Client: Which surface of the target, a DUF6916 domain-containing protein, does this 84-residue minibinder cover?

Target sequence: MIGLILDAAKFTPYIGDDFTLTAQETVINAVLAKVVEYPASTAPGAARTAFSLFLCVQHNAFPDIQSGDYAIEHRSLDKIGLAYIERILSPQPDVIRLEVAFN

Starting binder: SFFDDFDFWSSDEGRRRWLEARRRFKRMVRRAALNRGEIPYDEAFEIVRDEFIRILRERMSFSERQIAAMRYMMLEDFEFIFLA

This is the structural model for those sequences.
């Protein structure tokens, strides 16, 4: 069903919302700050335009967040699932920036 | 032509390899961005692009046509990450 594919548009209404990131016994609360589409970085024949979620976490809450695979959950989005989350450079020292790339 | 490898890229394997290649490129650009401003933008892009193409060819066994299909991804991801 076309509506079962999570694309950038499905996340846009939840900018500003909390998402739960879970890896083994670690539970992280992160705020969805931005959704960015990458038309030119979309593989030929892909079912959706490549996009990234940018999530923010207060540094003092989880200062040692590691890049890796996390289960991502939001109460209003069905089965986002496991995704690789990368910790990226943050211009604000009190904020951790995370990127989740969707192909 | 540009779409000769369409069946490869549309396959599960091709999509996995696209994601792997893209993730590697983005990581290389993030590393280069730590030294942003030390050399001109176009020179920084050419250095990262040429090293990435060498890796695609020599380490990841992509064909020249497959590498050419990633040209616009390299431009877009470099711009968005390097200038971020």
């Amino acid at each position: 069903m076309i509506g079962l594919i999570l694309d950038a548009a499905k996340f846009t209404p939840y900018i500003g919302d909390d998402f739960t990131l879970t890896a083994q016994e670690t539970v992280i609360n992160a705020v969805l700050a931005k959704v960015v589409e990458y038309p030119a970085s979309t593989a030929p024949g892909a079912a959706r335009t490549a996009f990234s979620l940018f999530l923010c976490v207060q540094h003092n809450a989880f200062p040692d967040i590691q890049s890796g695979d996390y289960a991502i959950e939001h109460r209003s989005l069905d089965k986002i699932g496991l995704a690789y989350i990368e910790r990226i450079l943050s211009p604000q020292p009190d904020v951790i920036r995370l990127e989740v790339a969707f192909n | 032509s540009f779409f000769d490898d369409f069946d490869f890229w549309s396959s599960d394997e091709g999509r996995r390899r696209w994601l792997e290649a893209r993730r590697r490129f983005k990581r290389m650009v993030r590393r280069a961005a730590l030294n942003r401003g030390e050399i001109p933008y176009d020179e920084a892009f050419e250095i990262v692009r040429d090293e990435f193409i060498r890796i695609l060819r020599e380490r990841m066994s992509f064909s020249e046509r497959q590498i050419a299909a990633m040209r616009y991804m390299m431009l877009e991801d470099f711009e968005f990450i390097f200038l971020a």

Consultant: Mainly the target's loop from Tyr38 to Gly45, along with strand residues including Val36 and the acidic Glu86 and Glu99. All structures and outcomes here are computed predictions, untested by experiment. Each mutant of the binder is compared with the template, the best design so far.

Client: What does Y72P do?

Consultant: It ranks better and becomes the template. In the binder's fourth helix, both Tyr72 and Pro72 only graze the target's Ala40, so the contacts don't explain the gain.

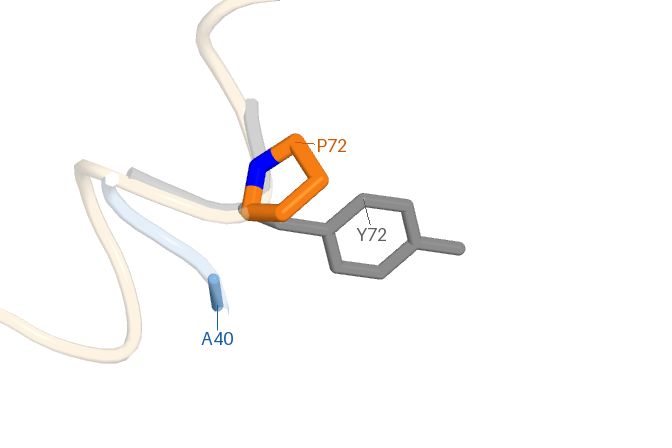
Y72P beside target Ala40, with the old side chain gray, the new one orange and target residues blue. The close-ups each come from a single predicted structure, whose polar contacts are dashed; the discussion ignores those that don't recur across predictions.

Client: And E76I, in the same helix?

Consultant: Predicted affinity falls sharply. The binder's Glu76 lies against target Tyr38 and Ala40, and hydrogen-bonds to Ser41 and the backbone of Ala40 and Ser41. Isoleucine's side chain cannot make those bonds, which may be why the mutant has no reliable placement.

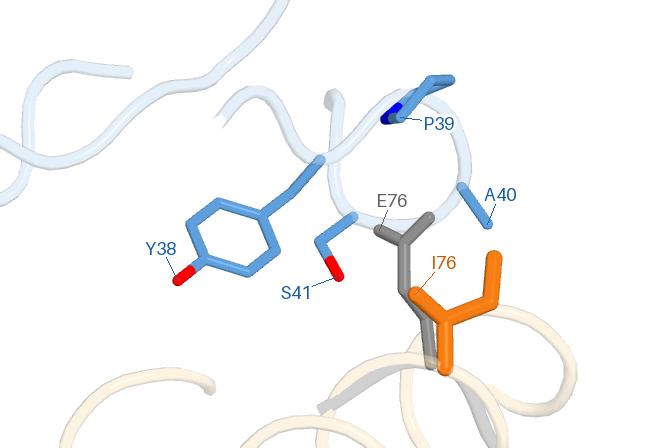
E76I overlaid on the template's pose, with target Tyr38 to Ser41.

Client: How does F6Q+P72W+F80V fare?

Consultant: It scores far below the template. Gln6 loses the contact Phe6 has with target Gly45, Trp72 still just brushes Ala40, and Val80 keeps target Tyr38 but loses Val36. Contacts around the target's Ala101 and Asn103 also shift. Lost aromatic packing is a plausible cause, though no mutation is isolated.

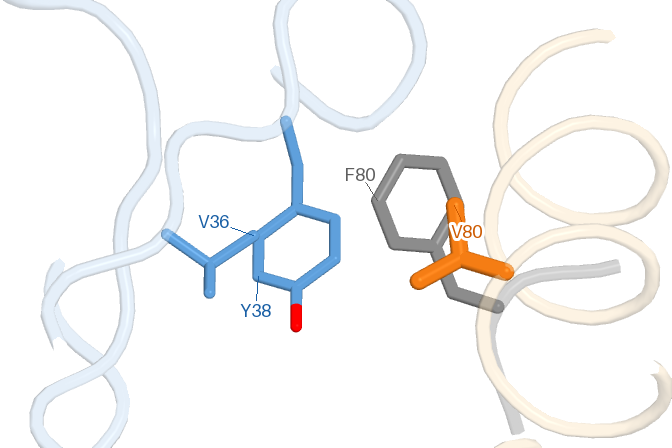
F80V with target Val36 and Tyr38.

Client: What about F6W, in the first helix?

Consultant: That ranks far lower. The binder's Phe6 rests on target Gly45, whereas the tryptophan mutant finds no dependable pose. Glycine lets a ring come close to the backbone, and a larger ring may not fit there.

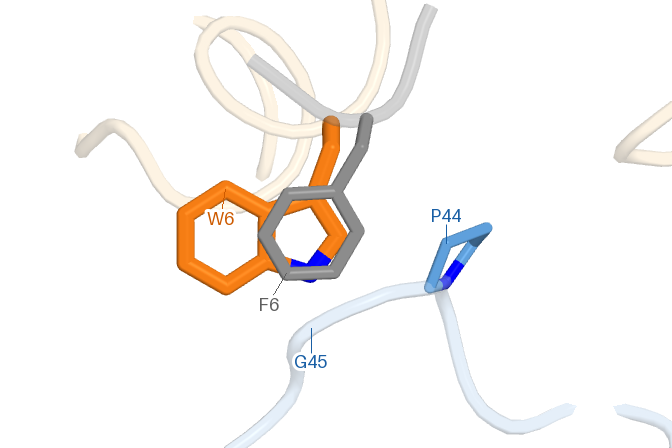
F6W with target Pro44 and Gly45.

Client: What happens with E76D?

Consultant: It ranks far worse, and its placement is uncertain. Aspartate keeps the charge but is one carbon shorter, so the hydrogen bonds to target Ala40 and Ser41 probably need glutamate's reach.

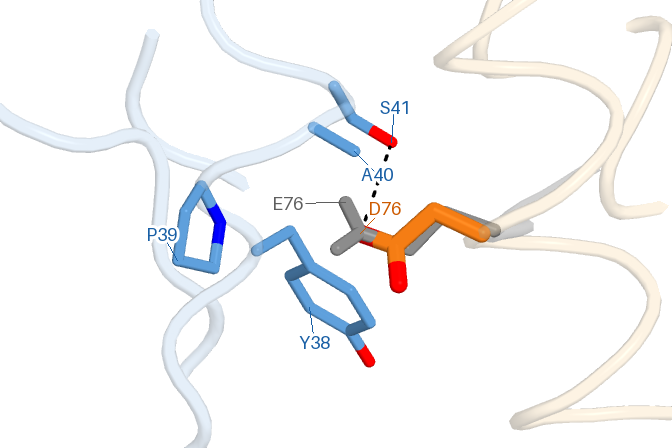
E76D with target Tyr38 to Ser41.

Client: And L19N+P72I+F80M?

Consultant: This mutant scores below the template. Asn19, in the second helix, adds a hydrogen bond to target Asn103, which leucine only leans on, and Ile72 settles against target Ala40. Met80, however, keeps only Tyr38 of the target's Val36 and Tyr38 pair. That loss may outweigh the gains, but the effects cannot be separated.

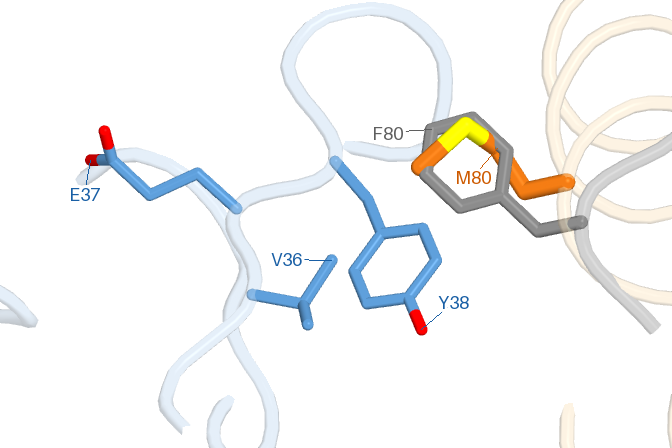
F80M with target Val36, Glu37 and Tyr38.

Client: Where does R15I+R30P+E76K land?

Consultant: It ranks far lower, with no trustworthy pose. In the template, Arg15 touches target Ala46, Arg30 forms salt bridges with target Glu86 and Glu99, and Glu76 holds the loop. Proline removes a charge and may bend the second helix, while lysine reverses the charge at 76. Any of the three could contribute.

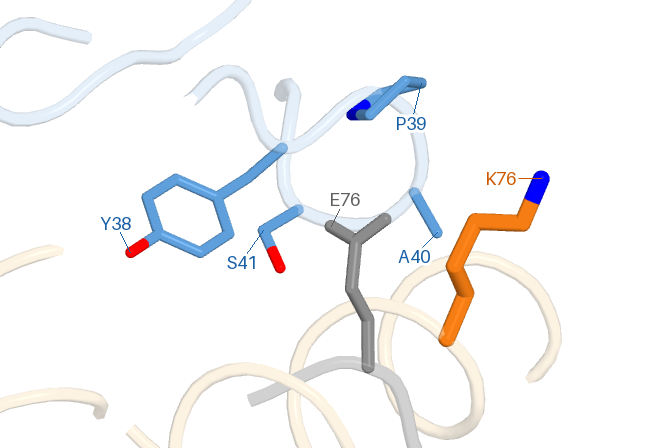
E76K overlaid on the template's pose, with target Tyr38 to Ser41.

Client: What does W18F do?

Consultant: Predicted affinity falls steeply, and the binder has no clear position. Its Trp18, in the second helix, lies along target Ser41 through Pro44 and hydrogen-bonds to the Ser41 backbone. Phenylalanine is smaller and lacks the ring NH, so it probably gives up both coverage and that bond.

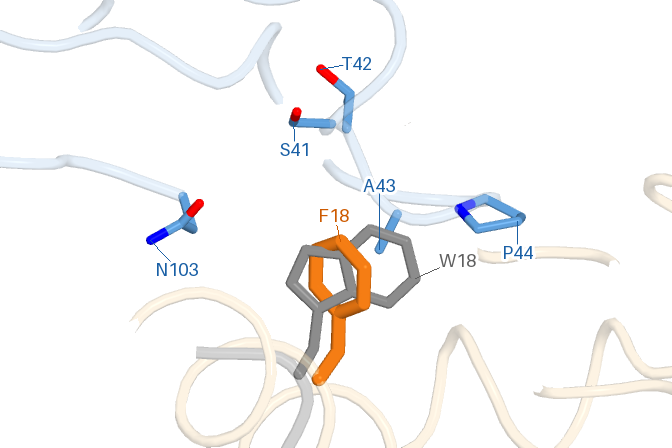
W18F with target Ser41 to Pro44 and Asn103.

Client: And W9F?

Consultant: It scores far below the template. Either ring at this first-helix position sits against the target's Pro44, so the contacts leave the drop unexplained.

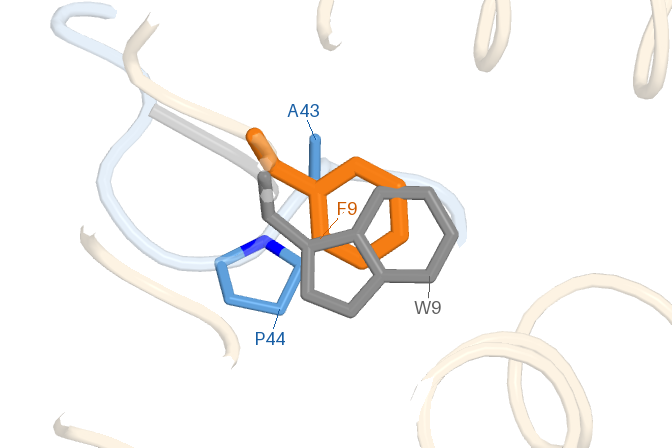
W9F with target Ala43 and Pro44.

Client: How about W9F+R15Q+L19S?

Consultant: Predicted affinity rises, and all three mutations enter the template. Phe9 stays on target Pro44. Gln15 keeps arginine's contact with target Ala46 and adds a hydrogen bond to the Pro44 backbone, while Ser19 adds one to target Asn103. Since W9F alone hurts, the gain seems to come from the other two together, perhaps because neutral polar side chains suit these polar partners.

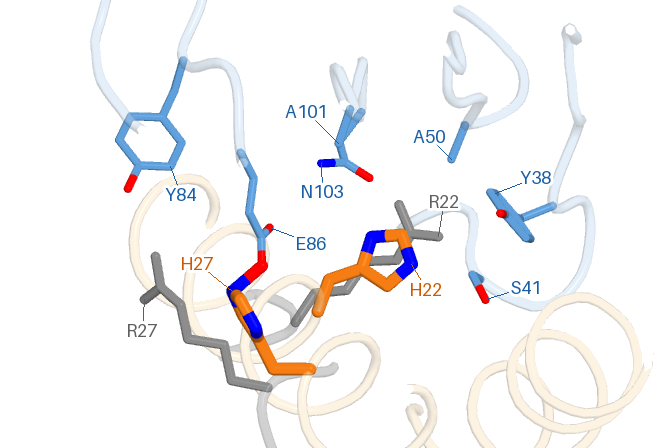
R22H+R27H with target Tyr38, Ser41, Tyr84, Glu86 and Asn103.

Client: Stepping back to the template carrying only Y72P, how does F6E+R22H+R27H compare?

Consultant: It ranks far worse, without a settled pose. Besides Phe6 on target Gly45, it replaces Arg22, which meets target Tyr38, Ser41 and Asn103, and Arg27, which bonds to target Tyr84 and Glu86. Shorter, mostly neutral histidines probably cannot stand in, though the blame cannot be divided.

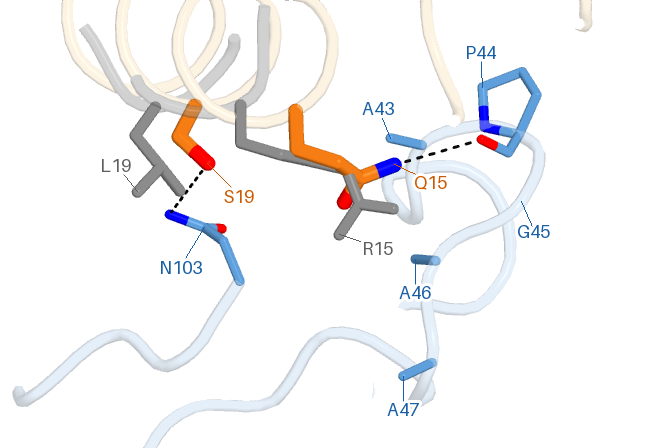
R15Q+L19S with target Ala43 to Ala47 and Asn103.

Client: On the template carrying Y72P+W9F+R15Q+L19S, what does D77Y do?

Consultant: It ranks much lower and cannot be placed reliably. The binder's Asp77, in the fourth helix, hydrogen-bonds to target Ser41. Tyrosine is probably too bulky for a spot where several binder side chains converge.

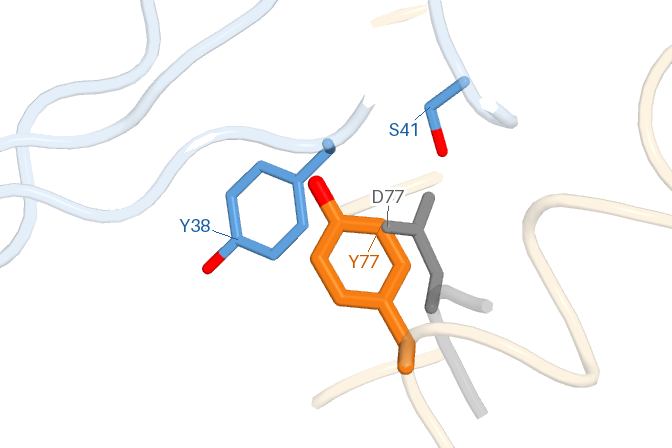
D77Y with target Tyr38 and Ser41.

Client: And W18F on this template?

Consultant: Again it scores far below. Phe18 touches target Ala43 and Asn103, but loses tryptophan's backbone hydrogen bond and its packing on Ser41, Thr42 and Pro44. The binder's Gln15 and Arg22 also let go of target Ala46 and Tyr38, respectively. New contacts from binder Phe9 and Pro72 apparently don't compensate.

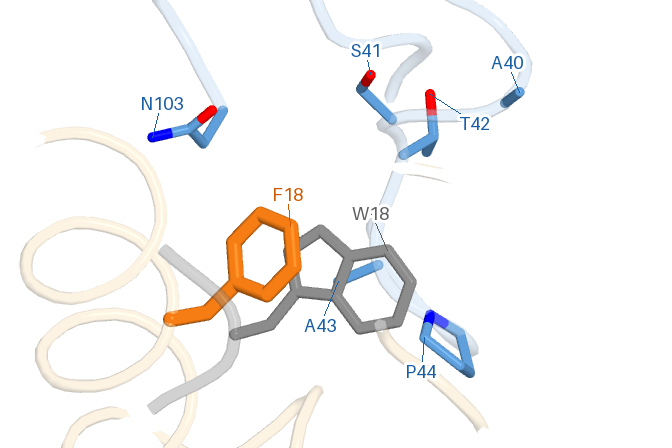
W18F with target Ala40 to Pro44 and Asn103.

Client: What about R22Q, in the second helix?

Consultant: Predicted affinity falls a long way, leaving no convincing pose. The binder's Arg22 lies against target Tyr38 and Ser41 while hydrogen-bonding to Asn103. Glutamine can form hydrogen bonds too, but may be too short to span those partners.

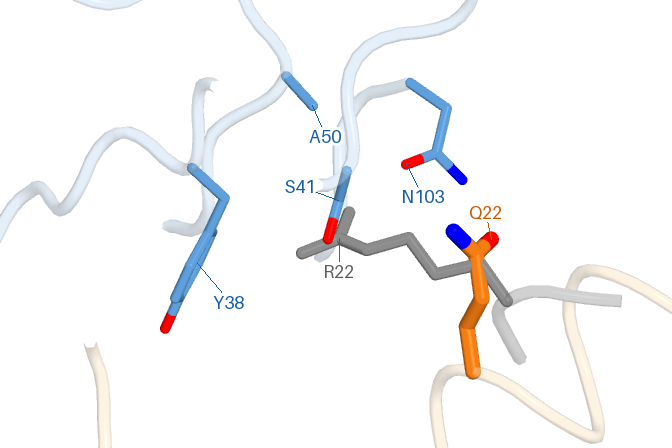
R22Q with target Tyr38, Ser41, Ala50 and Asn103.

Client: How does Q15D+W18F+P72G do?

Consultant: It ranks far worse, with its placement unresolved. W18F is damaging by itself and could suffice. In addition, aspartate cannot donate a hydrogen bond to the target's Pro44 backbone as Gln15 does, and glycine may loosen the fourth helix.

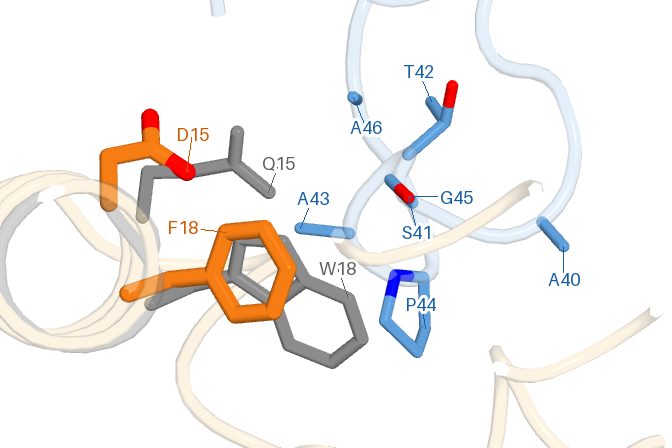
Q15D+W18F overlaid on the template's pose, with target Ala40 to Ala46.

Client: And F9W?

Consultant: It ranks higher and becomes the template. Both rings contact the target's Pro44, so the contacts show no reason, but tryptophan comes out ahead in both backgrounds. Its broader face may cover the proline better.

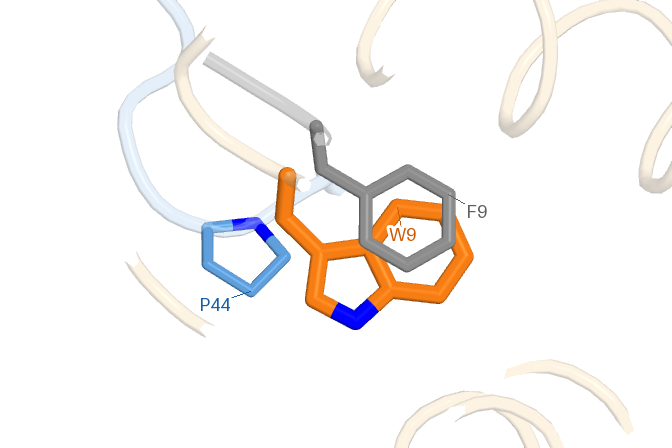
F9W with target Pro44.

Client: What does R22Q+R30K+D77S give?

Consultant: It scores far below the template and has no credible pose. R22Q already does severe harm alone. Lysine may reproduce Arg30's salt bridges to target Glu86 and Glu99 poorly, and serine may not reach target Ser41 as Asp77 does, but neither is tested separately.

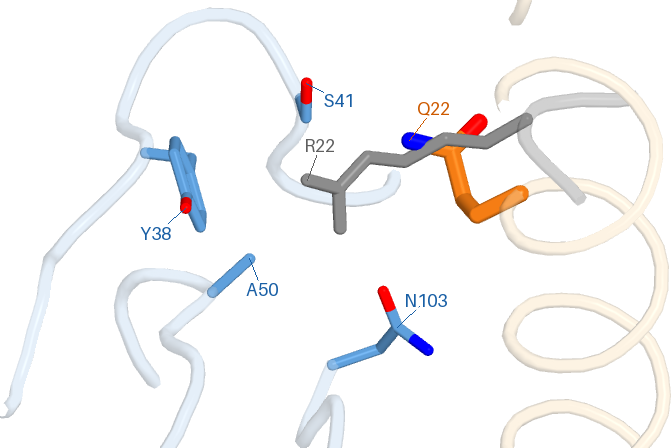
R22Q with target Tyr38, Ser41, Ala50 and Asn103.

Client: Which design is best overall?

Consultant: The one carrying R15Q+L19S+Y72P, with Trp9 restored. It ranks far better than the start, and its predicted interface is confident.

Final binder: SFFDDFDFWSSDEGQRRWSEARRRFKRMVRRAALNRGEIPYDEAFEIVRDEFIRILRERMSFSERQIAAMRPMMLEDFEFIFLA

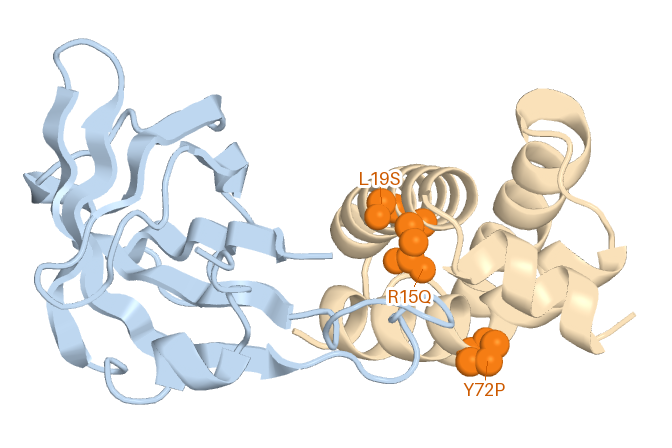
The final complex, with the target pale blue, the binder pale orange and the side chains changed by R15Q+L19S+Y72P as orange spheres.

Client: So what does this target want from a binder?

Consultant: The predictions favor aromatic rings along the target's loop: binder Trp18 across Ser41 to Pro44, Trp9 and Phe6 around Pro44 and Gly45, and probably Phe80 on Val36 and Tyr38. They also favor precise polar contacts, with binder Glu76 and Asp77 bonding to target Ser41, and Arg22 stretching from target Tyr38 to Asn103. The binder's Lys26 and Arg30 complement the target's acidic patch, though neither is varied alone.

Gln15 and Ser19 are favored as a pair, although Ser19 only packs against target Asn103 in the final model, and proline is preferred to tyrosine at binder position 72. The predictions argue against shrinking either tryptophan, enlarging Phe6, shortening Glu76 or Arg22, making position 76 hydrophobic, or adding bulk at 77. Even conservative swaps can be very costly around this loop.